Biochemist: The target is the EIIA component of the ascorbate-specific PTS system: MTIKQLLQEANAVQVGIAARDWQQVIAMAARPLVEGGYIQASYPQAVIENTLTHGAYYVFEEGIAIPHARPETGVIRDCFSMVLLSEPVSFDGSDKADIVIMFGARDSNAHIEEGIRAIVTLLEDEETLVRLRQASSVAEVMEIL

The starting design is an antibody Fv: VH: QVQLQESGPGLVKPSETLSLTCTVSGFIHGVLFSHWVRQAPGKGLEWLGVIDVWGDSLYNTPFTSRLTISVDTSKNQFSLKLSSVTAADTAVYYCAREYFTSLKHWGQGTLVTVSS VL: EIVLTQSPDFQSVTPKEKVTITCRASQSIKNKLHWYQQKPDQSPKLLIKHASTLLSGIPSRFSGSGSGTDFTLTINSLEAEDAATYYCQQAYTIKTTFGQGTKLEIK

Predicted structure:
């Protein structure tokens, strides 16, 4: 299944979101995935701990963040959640990000690499980033994807 | 700014293990994968393998039996071990880090000579 | 395994000429091709990503084109400092590969 299909299945696109800090962004991104049974309630905290342990390696200077953790920390089904922030947020001292895609993969080796590569391929186009930043609704986001 | 520096012995005897370390310094956000690439004298670039922050790696097919790449996040280092070396393994070895699929950041390279 | 074949292997060129280097992939790699410049005794330097996107700080005389299997690096109005070896790299698969290189020398 594509990122678009998995986002749609989980109803996990949020637009115009404000957050105080990066921990709240992770909690907000995780909420539809917990409620939908894609991740255990422990996964958002595991994402926070992974970030503190390894740094915010998944944050790009283009304003993209790809928060994730190991599958065994609470992934039930492969999933994605997108949060478009109204104001960019720094992740533990990183560059600020306003386009956030959390993911969970059931197999850490191949799925993490394929999951990350799929997100990078989706967001490497500057026109796509501009359109996402201008979107005001979930429907507009789904047309861009 | 991100800086990568290769270190290790410049001379290795045949049949022994070549061992190199790449030390990463500077601000390093947006870097998901770390690579090793080598270049034999007068030859082209040859990709050896890649590793992520969790220590999961993939190797170029000819090297799968001899190559180990590892990471030590506490020291901001990743390493290469190539066992059973021959003169054909004489090369400049580069570490590099991936950014949006391209190898944006490279070390200066270190020459390793395999000789009796 | 995806094989990249560059052409030519070597070219002796005059300053101000237009230079064209090609890279052909053994299968479609869409736009997942990158170009690097390597001067003697230096590390490779990324010039162009995703077939056609010029990196910041790279002179505008450099350009890239192509998609699928056939890719081109062009240097409009060559300068002496462009004497180097040029490599293409496919990033369509995680097990990436490089072309064999194209060496440019100034007459």
């Amino acid at each position: 299944m594509t990122i678009k299909q998995l986002l749609q299945e989980a109803n996990a696109v949020q637009v115009g979101i404000a957050a105080r800090d990066w921990q709240q962004v992770i909690a907000m991104a995780a909420r539809p995935l917990v409620e939908g049974g894609y991740i255990q309630a422990s996964y958002p905290q595991a994402v926070i701990e992974n970030t503190l342990t390894h740094g915010a390696y998944y944050v790009f200077e283009e304003g993209i963040a790809i928060p994730h953790a190991r599958p065994e920390t609470g992934v039930i089904r492969d999933c994605f959640s997108m949060v478009l922030l109204s104001e960019p947020v720094s992740f533990d001292g990183s560059d600020k990000a306003d386009i956030v895609i959390m993911f969970g993969a059931r197999d850490s080796n191949a799925h993490i690499e394929e999951g990350i590569r799929a997100i990078v391929t989706l967001l490497e186009d500057e026109e796509t980033l501009v359109r996402l930043r201008q979107a005001s609704s979930v429907a507009e986001v789904m047309e861009i994807l | 700014q991100v800086q990568l520096q290769e270190s290790g012995p410049g001379l290795v005897k045949p049949s022994e293990t070549l061992s190199l370390t790449c030390t990463v310094s500077g601000f390093i956000h947006g870097v998901l994968f770390s690579h090793w690439v080598r270049q034999a004298p007068g030859k082209g670039l040859e990709w050896l393998g890649v590793i992520d922050v969790w220590g999961d790696s993939l190797y170029n097919t000819p090297f799968t039996s001899r190559l180990t790449i590892s990471v030590d996040t506490s020291k901001n280092q990743f390493s290469l071990k190539l066992s059973s070396v021959t003169a054909a393994d004489t090369a400049v070895y580069y570490c590099a880090r991936e950014y949006f699929t391209s190898l944006k950041h490279w070390g200066q390279g270190t020459l390793v000579t395999v000789s009796s | 395994e995806i094989v990249l074949t560059q052409s030519p292997d070597f070219q002796s060129v005059t300053p101000k000429e237009k230079v064209t280097i090609t890279c052909r992939a053994s299968q479609s790699i869409k736009n997942k091709l990158h170009w690097y410049q390597q001067k003697p005794d230096q590390s490779p330097k990324l010039l162009i990503k995703h077939a056609s996107t010029l990196l910041s700080g790279i002179p505008s005389r450099f350009s890239g084109s192509g998609s699928g299997t056939d890719f081109t690096l062009t240097i409009n109005s060559l300068e002496a400092e462009d004497a180097a070896t040029y490599y293409c790299q496919q990033a369509y698969t995680i097990k990436t590969t490089f072309g064999q290189g194209t060496k440019l020398e100034i007459k």

How does it sit?

Structural biologist: Every structure and outcome here is computed, with nothing measured at the bench. Numbering runs sequentially along each chain. Heavy-chain CDR1 makes backbone hydrogen bonds to target Tyr57 and Val59, CDR2 lies near target Arg70 and Ile112, and CDR3 covers target Phe60 and Val120. Light-chain loops meet the target's helical stretch from Glu113 to Glu124.

Biochemist: What does mutating heavy-chain tryptophan 54 to leucine do?

Structural biologist: Predicted affinity rises, making this variant the current lead. Leucine gives up tryptophan's hydrogen bond to target Asn50 and its packing against His54, His68 and Ile112, but stays against Asn50, Ala69 and Arg70, adding a backbone hydrogen bond to Arg70. Nearby, heavy-chain Asp52 now bonds to target His111. The smaller side chain may let CDR2 settle better.

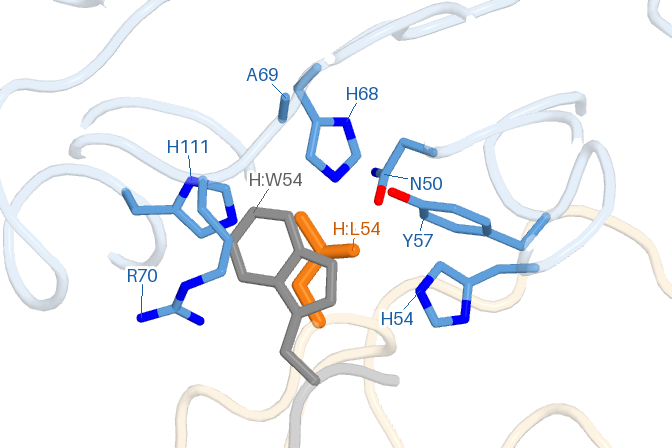
Heavy-chain tryptophan 54 (gray) to leucine (orange), with target residues including Asn50, Ala69 and Arg70 in blue. These views use one predicted model apiece and draw its polar contacts as dashes; the text follows the consensus of the predictions, so the two can differ.

Biochemist: And heavy-chain histidine 29 to valine?

Structural biologist: That is expected to reduce affinity, so histidine stays. In the current lead, this CDR1 residue rests against target Glu61 and hydrogen-bonds to target Asp95. Valine only grazes the surface and has no polar group for those acids, which probably explains the loss.

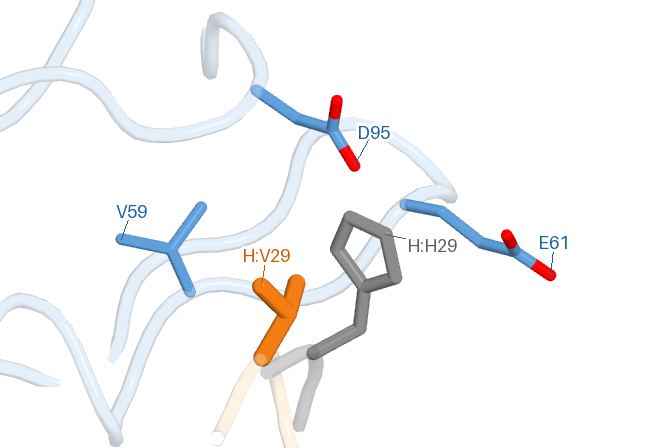
Heavy-chain histidine 29 to valine, with target Val59, Glu61 and Asp95.

Biochemist: What about heavy-chain threonine 101 to serine, in CDR3?

Structural biologist: Predicted affinity is about the same, and threonine remains. Serine loses the packing against target Arg117 and Glu124 but still hydrogen-bonds to Glu124, suggesting that threonine's methyl group adds little.

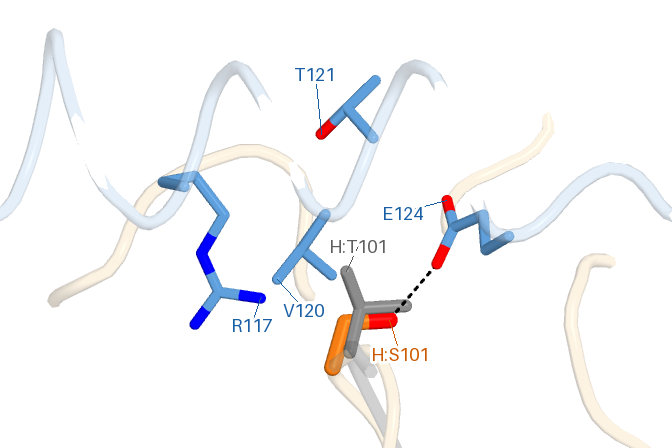
Heavy-chain threonine 101 to serine, with target Arg117, Thr121 and Glu124.

Biochemist: Next door, heavy-chain phenylalanine 100 to methionine?

Structural biologist: It is predicted to be tolerated, without a gain, and is not adopted. The ring touches target Phe60, Glu62, Ile64, Val120, Leu123 and Glu124. Methionine, flexible and hydrophobic, keeps Phe60, Val120 and Glu124, which seems sufficient.

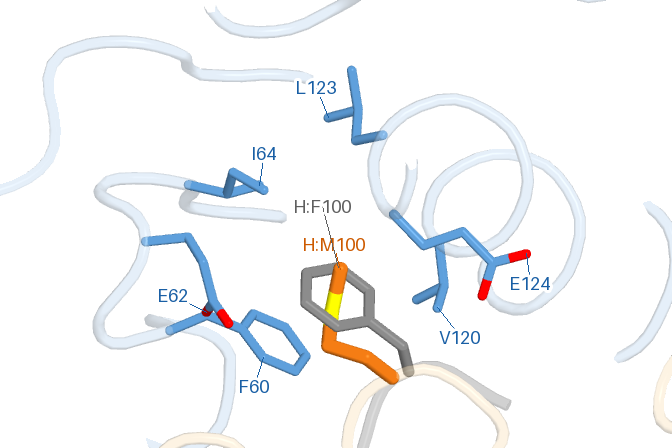
Heavy-chain phenylalanine 100 to methionine, with target Phe60, Val120 and Glu124.

Biochemist: And heavy-chain phenylalanine 100 to leucine?

Structural biologist: Predicted affinity hardly moves, so phenylalanine stays. Of the ring's partners, leucine retains only target Phe60 and Val120. Covering that hydrophobic patch appears to matter more than being aromatic.

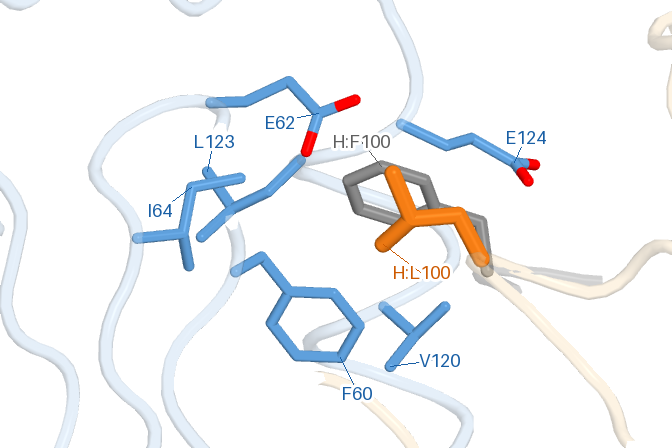
Heavy-chain phenylalanine 100 to leucine, with target Phe60, Ile64 and Val120.

Biochemist: How does heavy-chain aspartate 56 to isoleucine fare?

Structural biologist: This variant is expected to be a stronger binder and becomes the current lead. The CDR2 aspartate forms a salt bridge with target Arg70 and a hydrogen bond with target Ser108. Isoleucine forfeits both, lying against target Arg70, Ser108, His111 and Ile112. Broader nonpolar contact plausibly suits this spot better than a charge that must shed water.

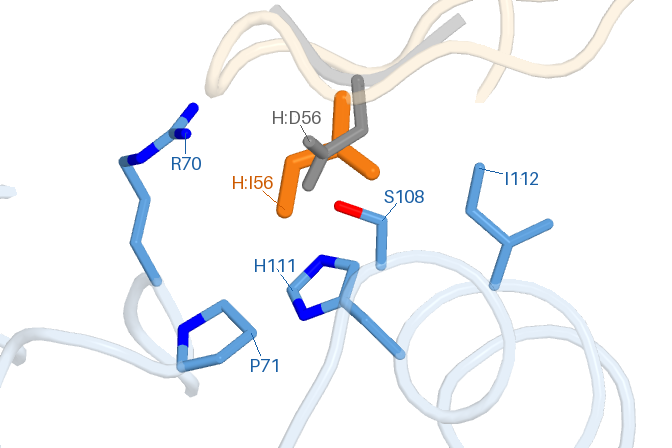
Heavy-chain aspartate 56 to isoleucine, with target Arg70, Ser108, His111 and Ile112.

Biochemist: What happens with heavy-chain valine 31 to arginine, phenylalanine 33 to leucine and glutamate 98 to glutamine together?

Structural biologist: Predicted affinity increases, and all three enter the current lead. In heavy-chain CDR1, Arg31 keeps the backbone bond to target Tyr57, packs against that residue and bonds to the backbone of target His54. Heavy-chain Leu33 touches target Ile112 and Ile116, as phenylalanine does. Heavy-chain Gln98, in CDR3, loses the salt bridge to target Arg117 and finds no lasting partner. Elsewhere, heavy-chain Val50 reaches target Ile112, and heavy-chain Leu58 reaches target Asn109. The fit may improve broadly, but no single mutation can take the credit.

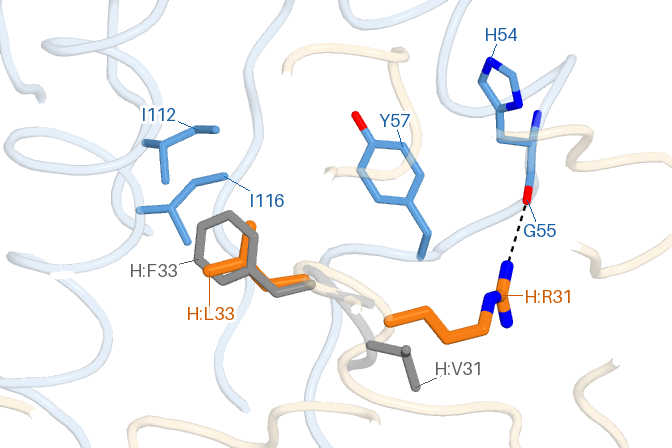
Heavy-chain phenylalanine 33 to leucine and valine 31 to arginine, with target His54, Tyr57, Ile112 and Ile116.

Biochemist: What about heavy-chain leucine 54 to asparagine?

Structural biologist: No real change in affinity is predicted, and leucine is kept. Asparagine preserves the packing and backbone bond at target Arg70, while hydrogen bonds replace leucine's packing at target Asn50 and Tyr57. This partly polar site seems to accept either chemistry at this size.

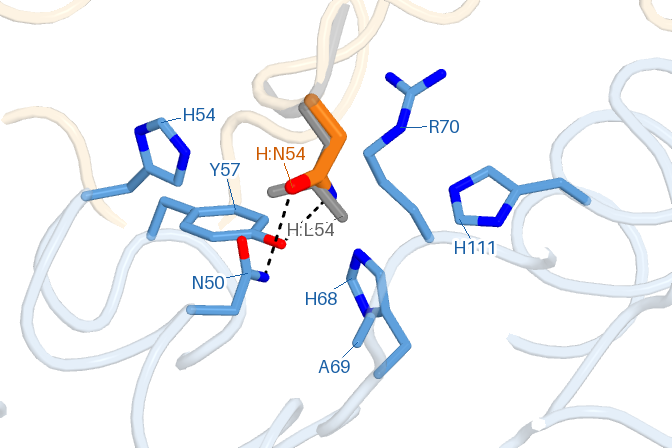
Heavy-chain leucine 54 to asparagine, with target Asn50, Tyr57 and Arg70.

Biochemist: And heavy-chain glycine 30 to tryptophan, leucine 54 to tryptophan and leucine 58 to glutamate?

Structural biologist: That combination is predicted to be severely damaging and is dropped. Heavy-chain Trp30 loses glycine's backbone bond to target Val59. Heavy-chain Glu58 merely brushes target Asn109, whereas leucine covers Ser108, Asn109 and Ile112. Heavy-chain Trp54 still contacts target Asn50, Tyr57 and Arg70, but heavy-chain Leu33 and Val50 both leave target Ile112. Added bulk and a charge beside a hydrophobic patch are plausible causes, though their shares cannot be separated.

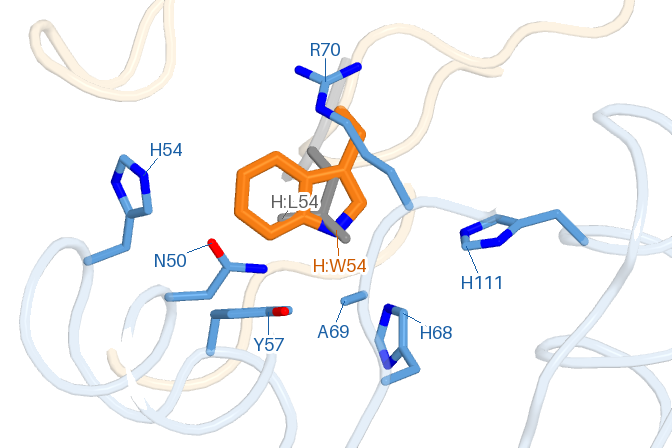
Heavy-chain leucine 54 to tryptophan, with target Asn50, His54, Tyr57 and Arg70.

Biochemist: What does heavy-chain tyrosine 99 to arginine do?

Structural biologist: Predicted affinity holds steady, and tyrosine stays in CDR3. It lies against target Phe60 and hydrogen-bonds to target Glu62, whereas arginine forms salt bridges with target Glu61 and Glu62. These look like comparable ways to engage an acidic loop.

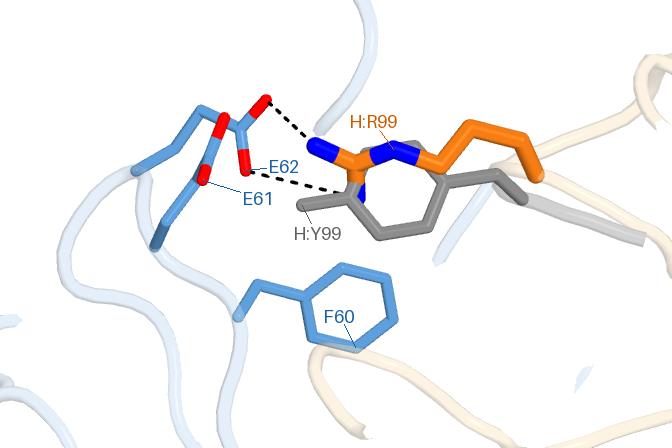
Heavy-chain tyrosine 99 to arginine, with target Phe60, Glu61 and Glu62.

Biochemist: How about heavy-chain arginine 31 to leucine, with light-chain threonine 93 to lysine and isoleucine 94 to tryptophan?

Structural biologist: The set is predicted to be tolerated, but it does not replace the current lead. Heavy-chain Leu31 keeps only the backbone bond to target Tyr57. In light-chain CDR3, Lys93 gains a backbone bond to target Arg117, which threonine scarcely reaches, while Trp94 holds target Glu113 but loses target Ile112. Gains and losses may cancel, or each may be small.

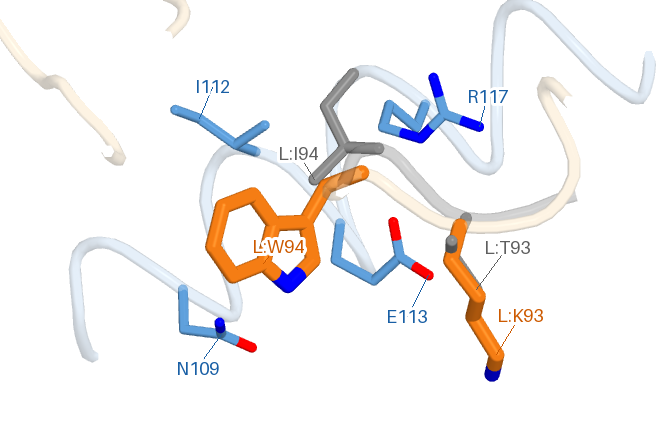
Light-chain isoleucine 94 to tryptophan and threonine 93 to lysine, with target Ile112, Glu113 and Arg117.

Biochemist: And light-chain isoleucine 94 to methionine alone?

Structural biologist: Expected affinity is similar, so isoleucine remains. Methionine keeps contact with target Ile112 and the backbone bond to target Glu113, shifting its other packing from Glu113 to Arg117. Heavy-chain Leu33 loses target Ile112 without evident cost. The backbone bond survives each substitution here, perhaps explaining the tolerance.

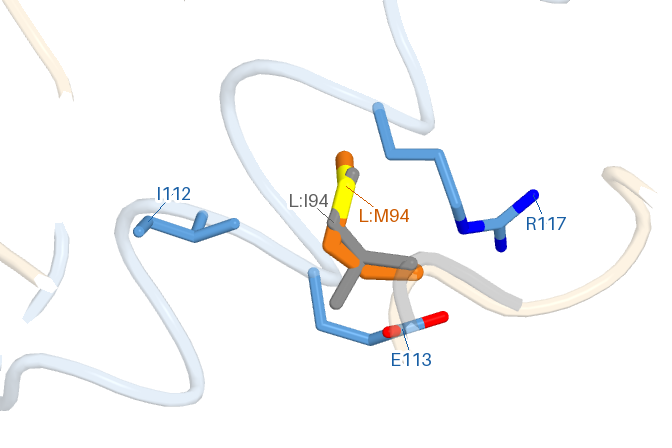
Light-chain isoleucine 94 to methionine, with target Ile112, Glu113 and Arg117.

Biochemist: What about returning heavy-chain arginine 31 to valine?

Structural biologist: Predicted affinity is essentially unchanged, and arginine is retained. Valine only skims target Tyr57, losing the bonds to it and to target His54, so the contacts do not explain this outcome. It suggests that the earlier gain owes more to heavy-chain Leu33, Gln98 or both.

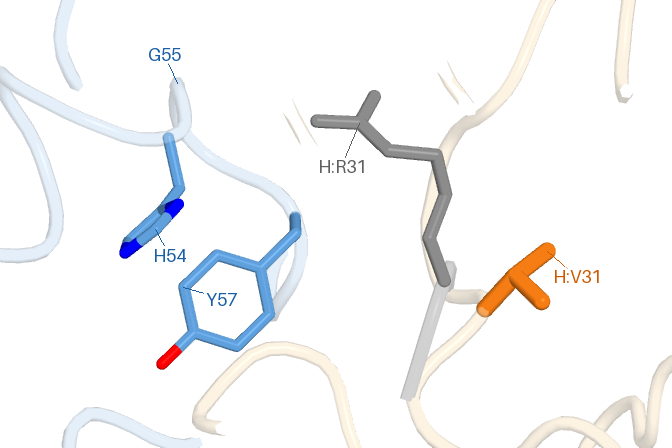
Heavy-chain arginine 31 to valine, with target His54, Gly55 and Tyr57.

Biochemist: And heavy-chain histidine 29 to lysine and glycine 30 to asparagine, plus light-chain tyrosine 92 to lysine?

Structural biologist: Together they are predicted to be neutral, leaving the current lead in place. Heavy-chain Lys29 replaces histidine's contacts with salt bridges to target Glu61 and Asp95, possibly offsetting the bond to target Val59 that heavy-chain Asn30 loses. Light-chain Lys92 makes the same backbone bond to target Arg117 as tyrosine.

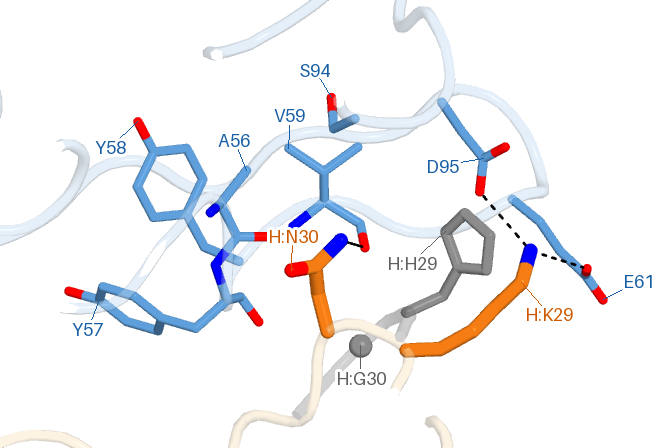
Heavy-chain histidine 29 to lysine and glycine 30 to asparagine, with target Val59, Glu61 and Asp95.

Biochemist: What of heavy-chain isoleucine 28 to serine, histidine 29 to lysine and leucine 54 to asparagine?

Structural biologist: Predicted affinity stays level, and none is carried forward. Neither residue at heavy-chain position 28, in CDR1, steadily engages the target. Heavy-chain Lys29 trades histidine's hydrogen bond to target Asp95 for a salt bridge, and heavy-chain Asn54 again bonds to target Asn50 and Tyr57. These appear to be even exchanges.

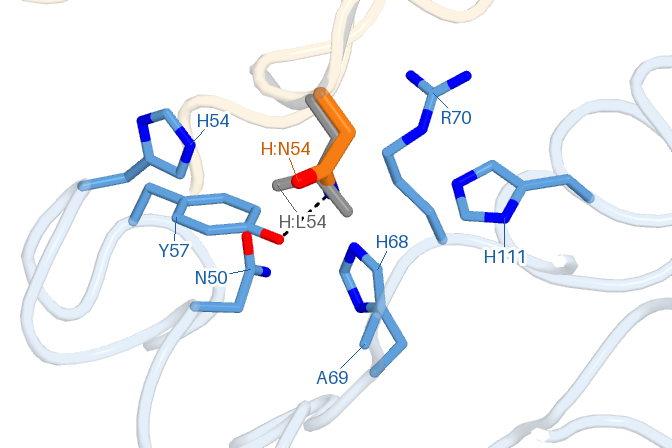
Heavy-chain leucine 54 to asparagine, with target Asn50, Tyr57, Ala69 and Arg70.

Biochemist: Which variant ranks best overall?

Structural biologist: The one with heavy-chain Arg31, Leu33, Leu54, Ile56 and Gln98. It is expected to be a far stronger binder than the starting design, and its interface is predicted with confidence.

Its sequence is: VH: QVQLQESGPGLVKPSETLSLTCTVSGFIHGRLLSHWVRQAPGKGLEWLGVIDVLGISLYNTPFTSRLTISVDTSKNQFSLKLSSVTAADTAVYYCARQYFTSLKHWGQGTLVTVSS VL: EIVLTQSPDFQSVTPKEKVTITCRASQSIKNKLHWYQQKPDQSPKLLIKHASTLLSGIPSRFSGSGSGTDFTLTINSLEAEDAATYYCQQAYTIKTTFGQGTKLEIK

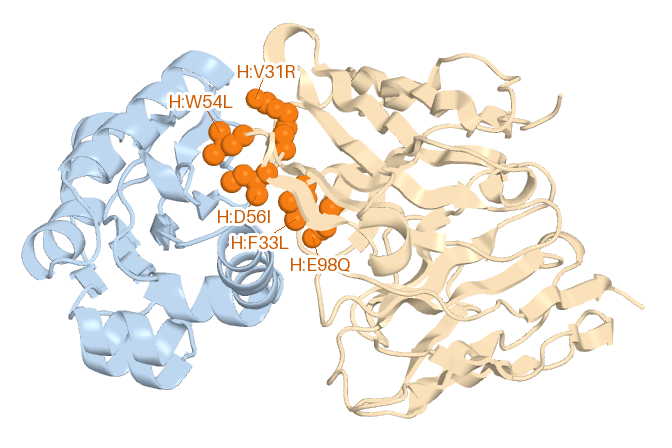
The final complex, with the target pale blue, the binder pale orange and side chains that differ from the start as orange spheres.

Biochemist: So what does this target want from a binder?

Structural biologist: The predictions favor nonpolar cover around target Ile112 and Ile116. The evidence is clearest for isoleucine over aspartate at heavy-chain position 56, with heavy-chain Leu32, Leu33, Val50 and Leu58 completing the patch. They also favor a medium-sized residue, leucine or asparagine, at heavy-chain 54, and a hydrogen-bond donor or positive charge at heavy-chain 29, facing target Asp95.

In heavy-chain CDR3, they accept tyrosine or arginine at 99 beside target Glu62, several hydrophobic residues at 100 against target Phe60 and Val120, and a small hydroxyl-bearing residue at 101 for target Glu124. Heavy-chain 31 and light-chain 92 to 94 appear permissive.

The things to avoid, by these predictions, are valine at heavy-chain 29, tryptophan at 54 and aspartate at 56. Heavy-chain Trp30 and Glu58 are suspect too, though they are seen only in combination.